# Minibinder design against a DUF2237 protein

The target is a DUF2237 domain-containing protein from Acinetobacter.

Target sequence: MSIHPDPNINRLNVLGEPLSSCCFDPITGYFRNGFCHTATTDLGQHTVCAQMTSEFLNYSQKVGNDLITPFPEAGFPGLKPGDFWCICVTRWVDAYQDGYAPPIKIQACHQAALSYVPLDVLMDYAV

Starting binder: QKFSDSMQKFIKRLYKKFLKSLKKKGKKVSSKNLTKAFLKWLQDNYDEPMSPAFIKAVVEFLKEQ

The predicted pose of the binder on its target:
Amino acid sequence: MSIHPDPNINRLNVLGEPLSSCCFDPITGYFRNGFCHTATTDLGQHTVCAQMTSEFLNYSQKVGNDLITPFPEAGFPGLKPGDFWCICVTRWVDAYQDGYAPPIKIQACHQAALSYVPLDVLMDYAV
Amino acid sequence: QKFSDSMQKFIKRLYKKFLKSLKKKGKKVSSKNLTKAFLKWLQDNYDEPMSPAFIKAVVEFLKEQ
């Protein structure tokens, strides 16, 4: 199991530009390196840099994706409104379809997200 | 490689929940597929906390079962 980003997967954002950092406090990313980097072993595709809202956090908890409760053994601090986090792209898409999608840092969303959601949809949520 | 007692206890608690969920759904998993199934279940139920370090701890826990 690789603990580093896959060198064969690019480091471009959804705009085709070099991937920007998502957040270092809390430190996010599948690799806990502050970037929404991914790898073939990243089953969740943690490619969307989302800004937490109360609405999205409550929605996520309701549908079984508890983002509020800390899980410090996994480096997951529990999230509050305003925090940025590299979330699973399918969780973002589900929230979008249900009307609860949070804003995103578009420059920090990995290009692999485009396999799941069109760019124009993501652009409507860019902050 | 050895992980903290709190991490091992937590993974053990999650493993018990996983096994309970299989029993509730009437599913059977061979011992050879157990790691993959547990990691898949963890991804489905704790997907945002997932990381390579946590996955490594889960794999080491299962080797000791």
């Amino acid at each position: 199991m690789s603990i580093h980003p896959d060198p064969n997967i690019n480091r471009l954002n959804v705009l085709g530009e070099p991937l920007s950092s998502c957040c270092f406090d809390p430190i996010t990313g599948y690799f806990r390196n502050g970037f929404c980097h991914t790898a073939t072993t990243d089953l969740g595709q943690h490619t969307v840099c989302a800004q937490m809202t109360s609405e999205f956090l409550n929605y996520s908890q309701k549908v079984g994706n508890d983002l509020i409760t800390p899980f410090p053994e996994a480096g997951f601090p529990g999230l509050k409104p305003g925090d940025f986090w590299c979330i699973c792209v399918t969780r973002w898409v589900d929230a979008y379809q249900d009307g609860y999608a949070p804003p995103i840092k578009i420059q920090a969303c990995h290009q692999a997200a485009l396999s799941y959601v069109p760019l124009d949809v993501l652009m409507d949520y860019a902050v | 490689q050895k992980f903290s007692d709190s991490m091992q206890k937590f993974i053990k608690r999650l493993y018990k929940k996983f096994l309970k969920s299989l029993k509730k759904k009437g599913k059977k998993v061979s011992s050879k597929n157990l790691t993959k199934a547990f990691l898949k279940w963890l991804q489905d139920n704790y997907d945002e906390p997932m990381s390579p370090a946590f996955i490594k701890a889960v794999v080491e826990f299962l080797k000791e079962q």

All structures and outcomes here are computer predictions, and none has been confirmed by experiment.

## Helices 1 and 3 and the loop before helix 3

Step 1 is I55V, in binder helix 3, and is predicted to leave binding about unchanged. The swap trims a methyl group from a branched side chain. Neither version docks convincingly, so there are no contacts to compare, and the starting design remains the running best.

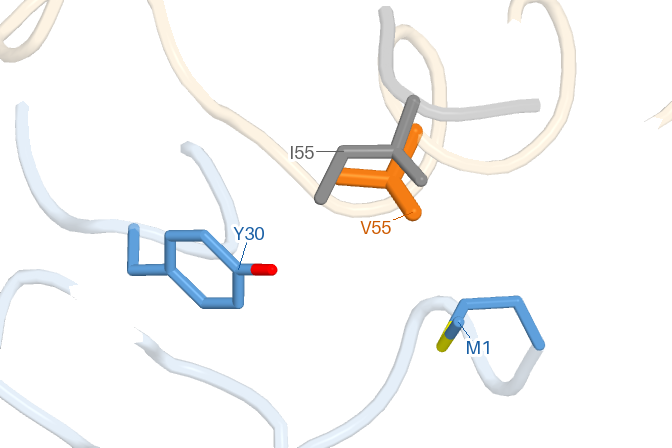
I55V near target M1 and Y30, with the old side chain in gray, the new one in orange and target residues in blue. Throughout, dashed lines are the polar contacts of just the one model drawn; some don't hold up in repeat predictions, and the text doesn't count them.

In step 2, modeling suggests that Q8E+E48S+P52A gains affinity, and it becomes the running best. A defined complex now appears. Binder S48, in the loop before helix 3, hydrogen-bonds to target N65, W85 and C88. Binder A52, in helix 3, rests against target Y30 and F31 and makes a backbone hydrogen bond with Y30, which proline, lacking an amide hydrogen, could not donate. Binder E8, in helix 1, has no lasting contact. No single swap can be credited.

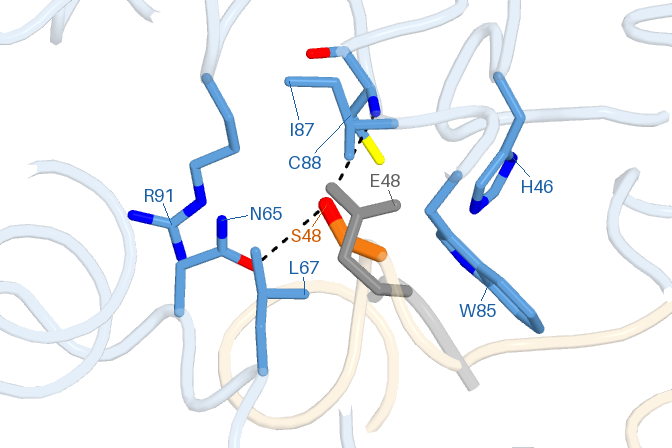
E48S among target residues including N65, W85 and C88.

Step 3, M7L in helix 1, is expected to bind about as tightly as the running best and is not kept. Methionine and leucine both lie against target E73, so either hydrophobic side chain seems to serve.

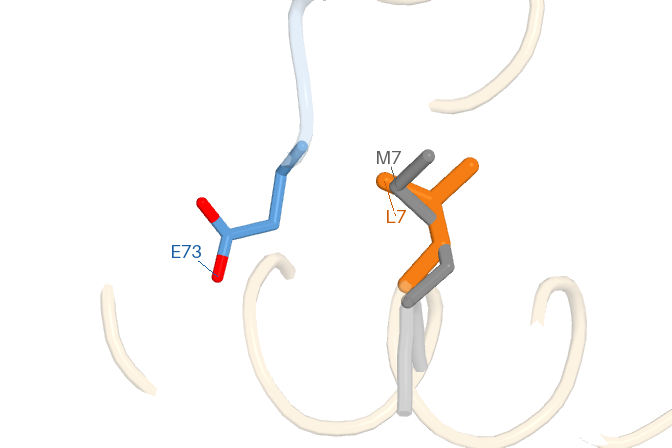
M7L beside target E73.

## Around target F71 and A74

Step 4, F10Y+M50K+F54K, is predicted to make a far poorer binder and is dropped. Binder F10 and F54 lie against target F71 and E73, with F54 also reaching target A74, and the backbone of binder M50 bonds to target R32. The variant has no reliable placement. Adding a hydroxyl and charges around a largely nonpolar contact may be responsible, but the swaps cannot be separated.

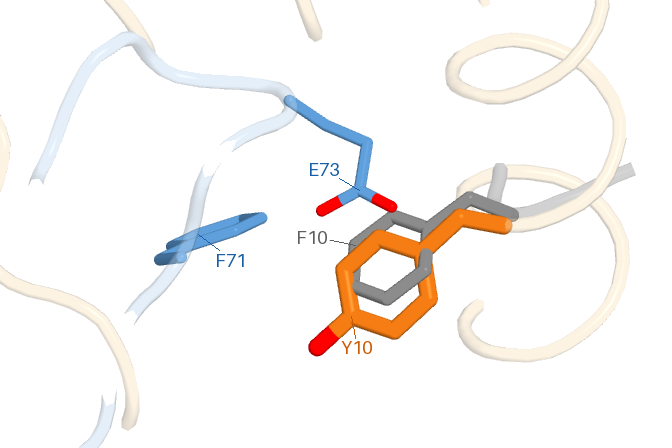
F10Y with target F71 and E73, the variant laid onto the earlier pose.

With P49Y in step 5, the binder roughly retains its modeled affinity, and proline stays. This loop proline touches target L67 and F76 and bonds through its backbone to target R32. Tyrosine meets target F71 and A74 instead, while binder Y46 loses F71. The contacts appear to be traded with no net benefit.

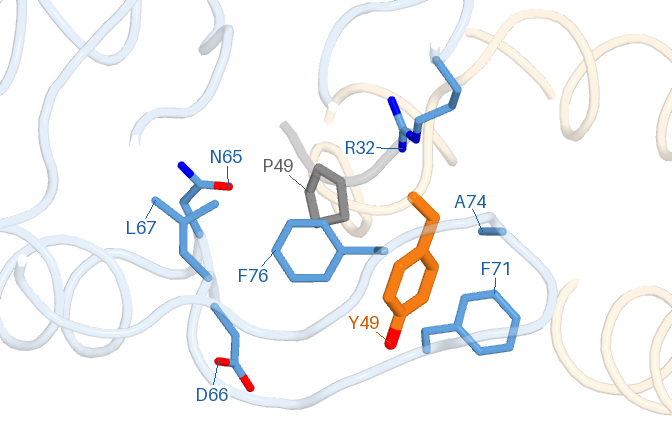
P49Y with target residues including R32, L67, F71, A74 and F76.

Step 6, F54S in helix 3, gives a complex predicted to be less tight, and is discarded. Serine keeps target A74 but no longer reaches target F71 or E73, and several hydrogen bonds from the binder loop disappear. A small polar side chain probably covers this patch poorly.

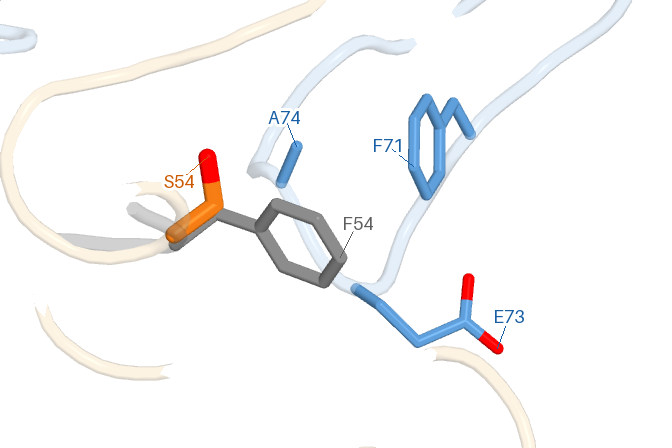
F54S facing target F71, E73 and A74.

Step 7, M50S+S51N+K56F, is expected to leave a poorer binder and is not carried forward. Binder S50 only grazes the target and loses the backbone bond to target R32. Binder N51 preserves serine's bond to the backbone of target A74, and binder F56 meets target M1 and I3 as lysine does. The loosened loop is a plausible cause, though no swap is isolated.

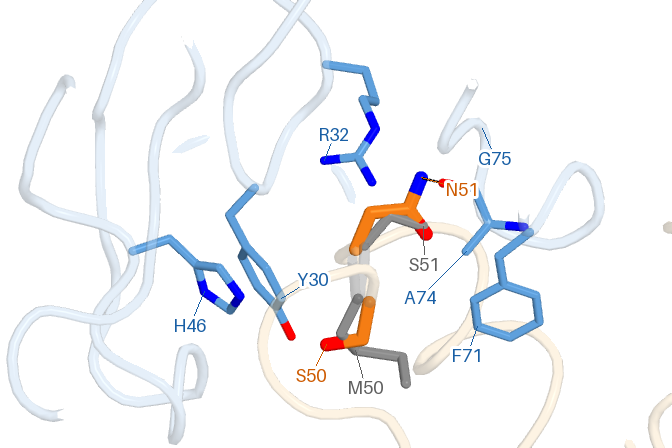
M50S+S51N near target Y30, R32, H46 and A74.

In step 8, modeling suggests that F54M roughly retains affinity, and the running best stands. Methionine only brushes target A74, while binder P49 picks up target F71 and binder I55 picks up target Y30. Since serine fares worse here, hydrophobic bulk may matter, but the direct contacts do not explain the difference.

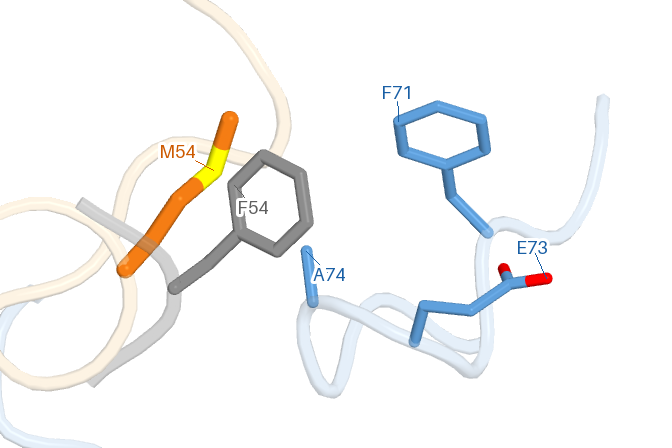
F54M facing target F71, E73 and A74.

## The loop around binder positions 47 and 48

Step 9, S48F, is predicted to bind less tightly than the running best and is set aside. Serine's hydrogen bonds to target N65, W85 and C88 give way to an uncertain docking. A phenyl ring may be too bulky for this part of the loop.

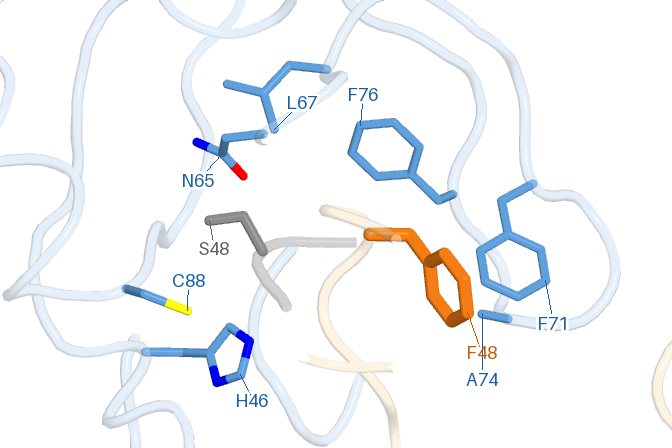
S48F with target residues including N65, L67 and C88, the variant laid onto the earlier pose.

Step 10, S48K, is also computed to leave a poorer binder, so serine stays. Lysine gives up the same hydrogen bonds and lies against target F71. Binder D47 loses its backbone bond to target H46 and ends up near the like charge of target D66. The long side chain seems to displace the loop.

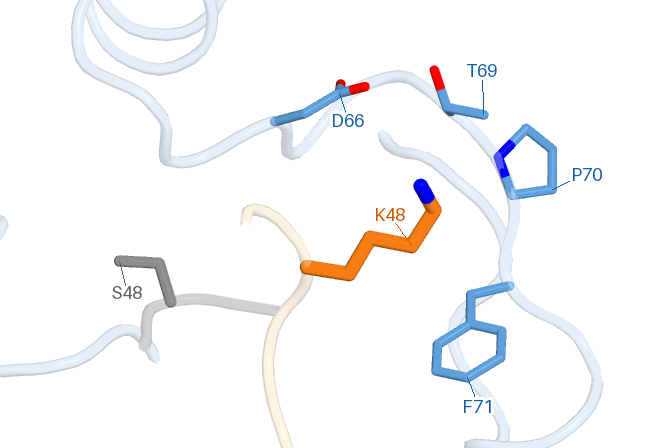
S48K near target D66, T69, P70 and F71, the old binder laid onto the new pose.

With D47V+S51R+I55K in step 11, the binder loses much of its predicted affinity, and the swaps are dropped. No dependable complex remains. Valine cannot reproduce the salt bridge from binder D47 to target R91. Arginine puts a positive charge where binder S51 touches target R32, and lysine puts another where binder I55 meets the nonpolar target M1. Any of these could contribute.

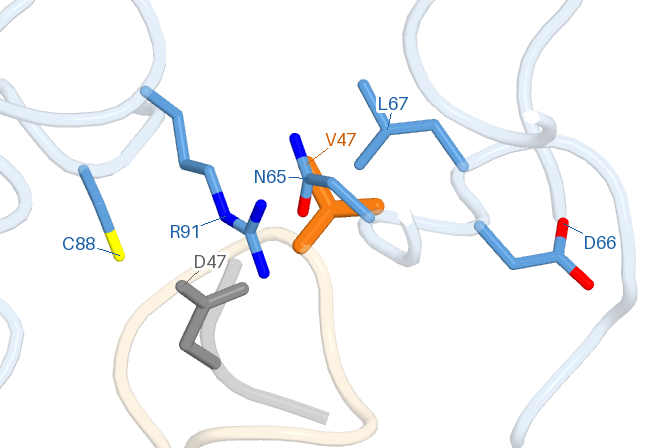
D47V near target D66, C88 and R91, the variant laid onto the earlier pose.

## The helices facing target I3, Y30 and F71

Step 12, L14N+A52K+A53V, is expected to bind far less tightly and is discarded. Binder L14 and A53 make only glancing contact with target F71 and I3, respectively, whereas binder A52 sits close against target Y30 and F31. The variant cannot be placed with confidence. Crowding by lysine at 52 is a reasonable suspect, but it is not tested alone.

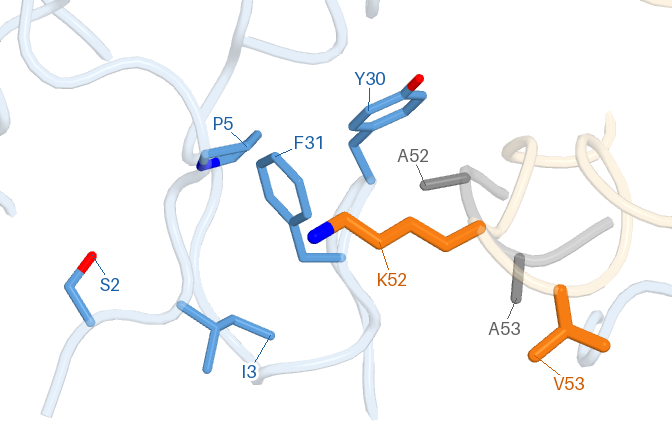
A52K+A53V near target I3, Y30 and F31.

Step 13, K56R in helix 3, is predicted to leave binding about the same, and lysine stays. Arginine keeps target I3 and lets go of target M1. Both side chains offer a long stem and a positive tip, which may explain the tolerance.

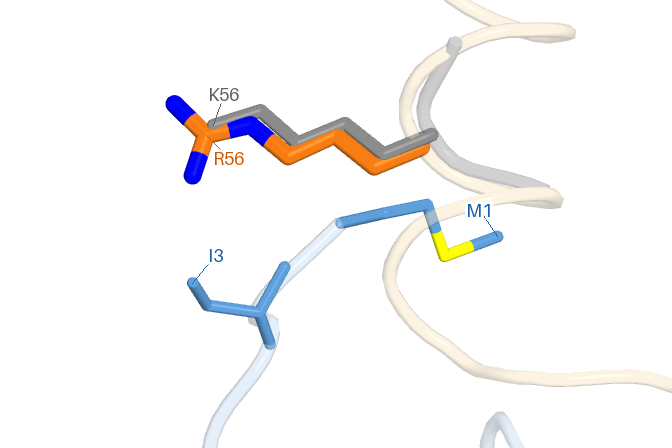
K56R beside target M1 and I3.

In step 14, modeling suggests that F10L, in helix 1, gains a great deal of affinity, and it becomes the running best. Leucine touches target F71 and E73, just as phenylalanine does, so its partners alone do not explain the gain. The smaller side chain may let the binder settle differently. Binder S6 replaces M7 against target E73, and binder D47 now bonds to target H46 through its side chain instead of its backbone.

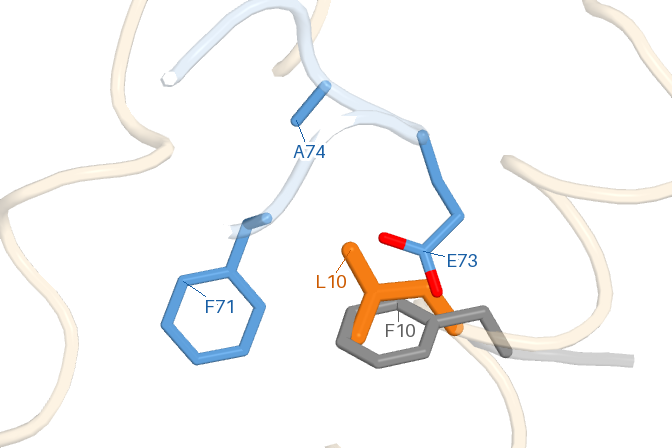
F10L facing target F71, E73 and A74.

## From helix 2 through the loop to helix 3

Step 15, S48Q, gives a complex predicted to be far less tight, and is not kept. In the current running best, binder S48 lies against target F76 and bonds through its backbone to target R32. With glutamine the docking becomes uncertain. Like the results for phenylalanine and lysine, this suggests little room for a large side chain.

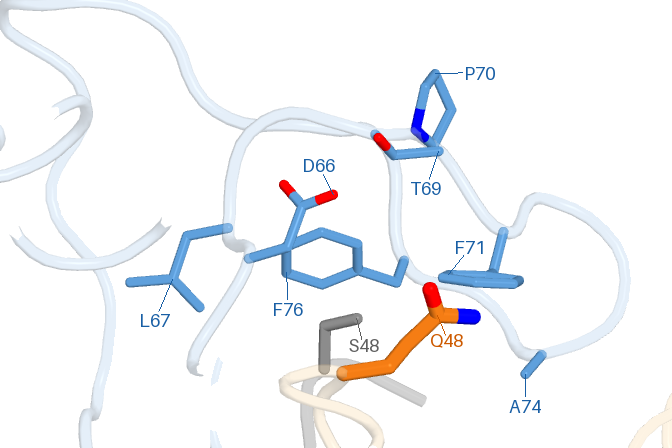
S48Q near target L67, F71 and F76, the variant laid onto the earlier pose.

Step 16, Q43E in helix 2, is expected to make a poorer binder, so glutamine stays. Both residues touch target L43, but glutamine hydrogen-bonds to the backbone of target G44, while glutamate turns to target Y30. Binder D47 also reverts to a backbone bond with target H46. Glutamine's amide can donate to a backbone carbonyl and a carboxylate cannot, which may account for the loss.

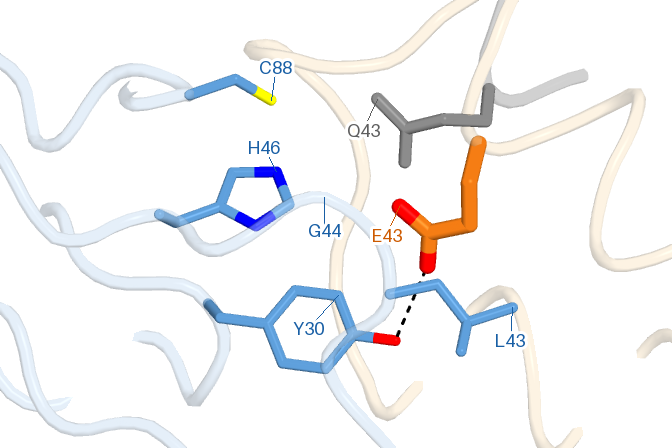
Q43E with target Y30, L43, G44 and H46.

With M50E in step 17, modeled affinity falls sharply, and the swap is dropped. Binder M50 only skims target Y30, R32 and H46, yet glutamate leaves no credible complex. Such light contacts do not explain the size of the effect. Methionine may support the loop's shape, or a charge may be costly in this spot.

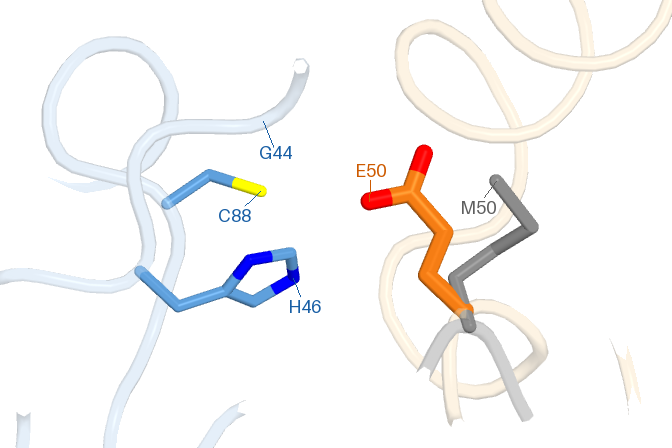
M50E near target G44, H46 and C88.

Step 18 returns to F54M, now alongside L10. It is predicted to bind far less tightly than the running best and is discarded. Both side chains touch target A74, but binder S6 loses target E73 and binder D47 again reverts to a backbone bond with target H46. The same swap is neutral alongside F10 in step 8, so the ring may help hold the arrangement that L10 allows.

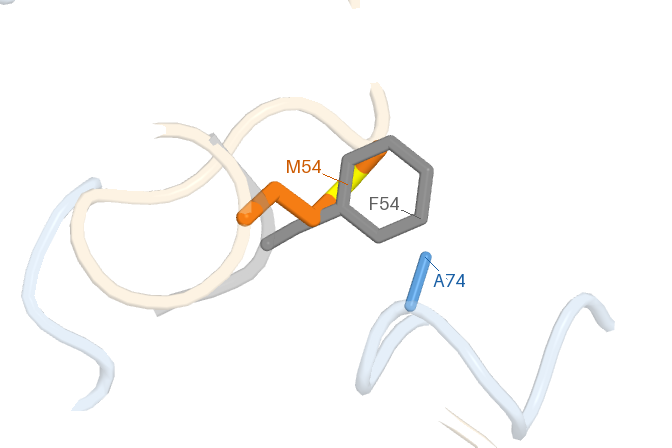
F54M beside target A74.

Step 19, S48P, is predicted to leave a better binder and becomes the running best. Proline keeps serine's backbone bond to target R32 and its contact with target F76, so no new partner accounts for the gain. Its compact ring may stiffen the loop in a suitable shape while offering a nonpolar face to F76.

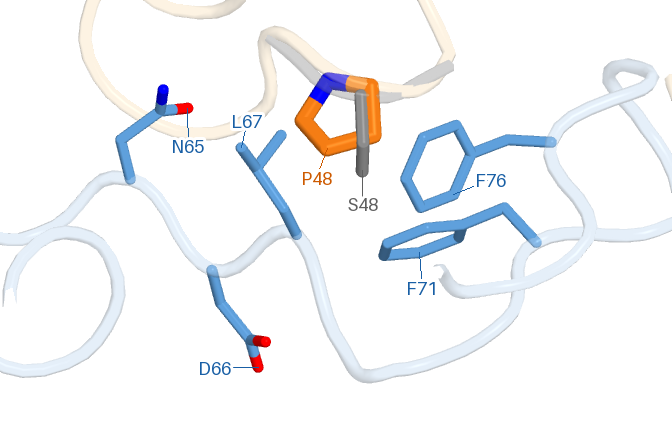
S48P with target residues including L67, F71 and F76.

## What the target wants from a binder

The best design overall carries Q8E+F10L+E48P+P52A relative to the start. It has a confidently modeled interface and is predicted to bind far better.

Final binder: QKFSDSMEKLIKRLYKKFLKSLKKKGKKVSSKNLTKAFLKWLQDNYDPPMSAAFIKAVVEFLKEQ

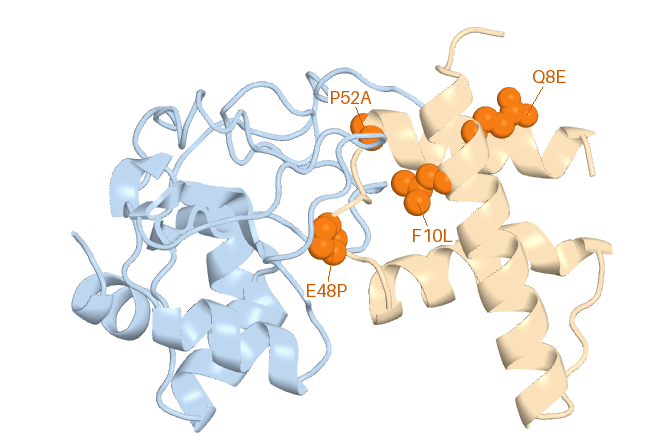
The final complex, with the target in pale blue, the binder in pale orange and the side chains that differ from the start as orange spheres.

The predictions favor hydrophobic cover for target F71, E73 and A74. Leucine is preferred to phenylalanine at binder position 10, and with it position 54 needs its phenylalanine. Binder Y46 and P49 add to the cover on F71.

In the binder loop, they favor a compact residue at 48, best of all proline, against target F76 and bonded through its backbone to target R32. Binder D47 bonds to target H46, and the neutral amide of binder Q43 bonds to the backbone of target G44. Binder M50 is worth keeping despite its light contact.

In helix 3, the best model places a small A52 against target I3, Y30 and F31, with binder I55, K56 and V59 covering the target's N-terminus. Support for alanine at 52 and aspartate at 47 comes from modeled contacts and combined swaps only.

The predictions argue against large side chains at binder position 48, glutamate at 43 or 50, and serine at 54. They also show that a swap tolerated in one design, such as F54M, can be costly in the next.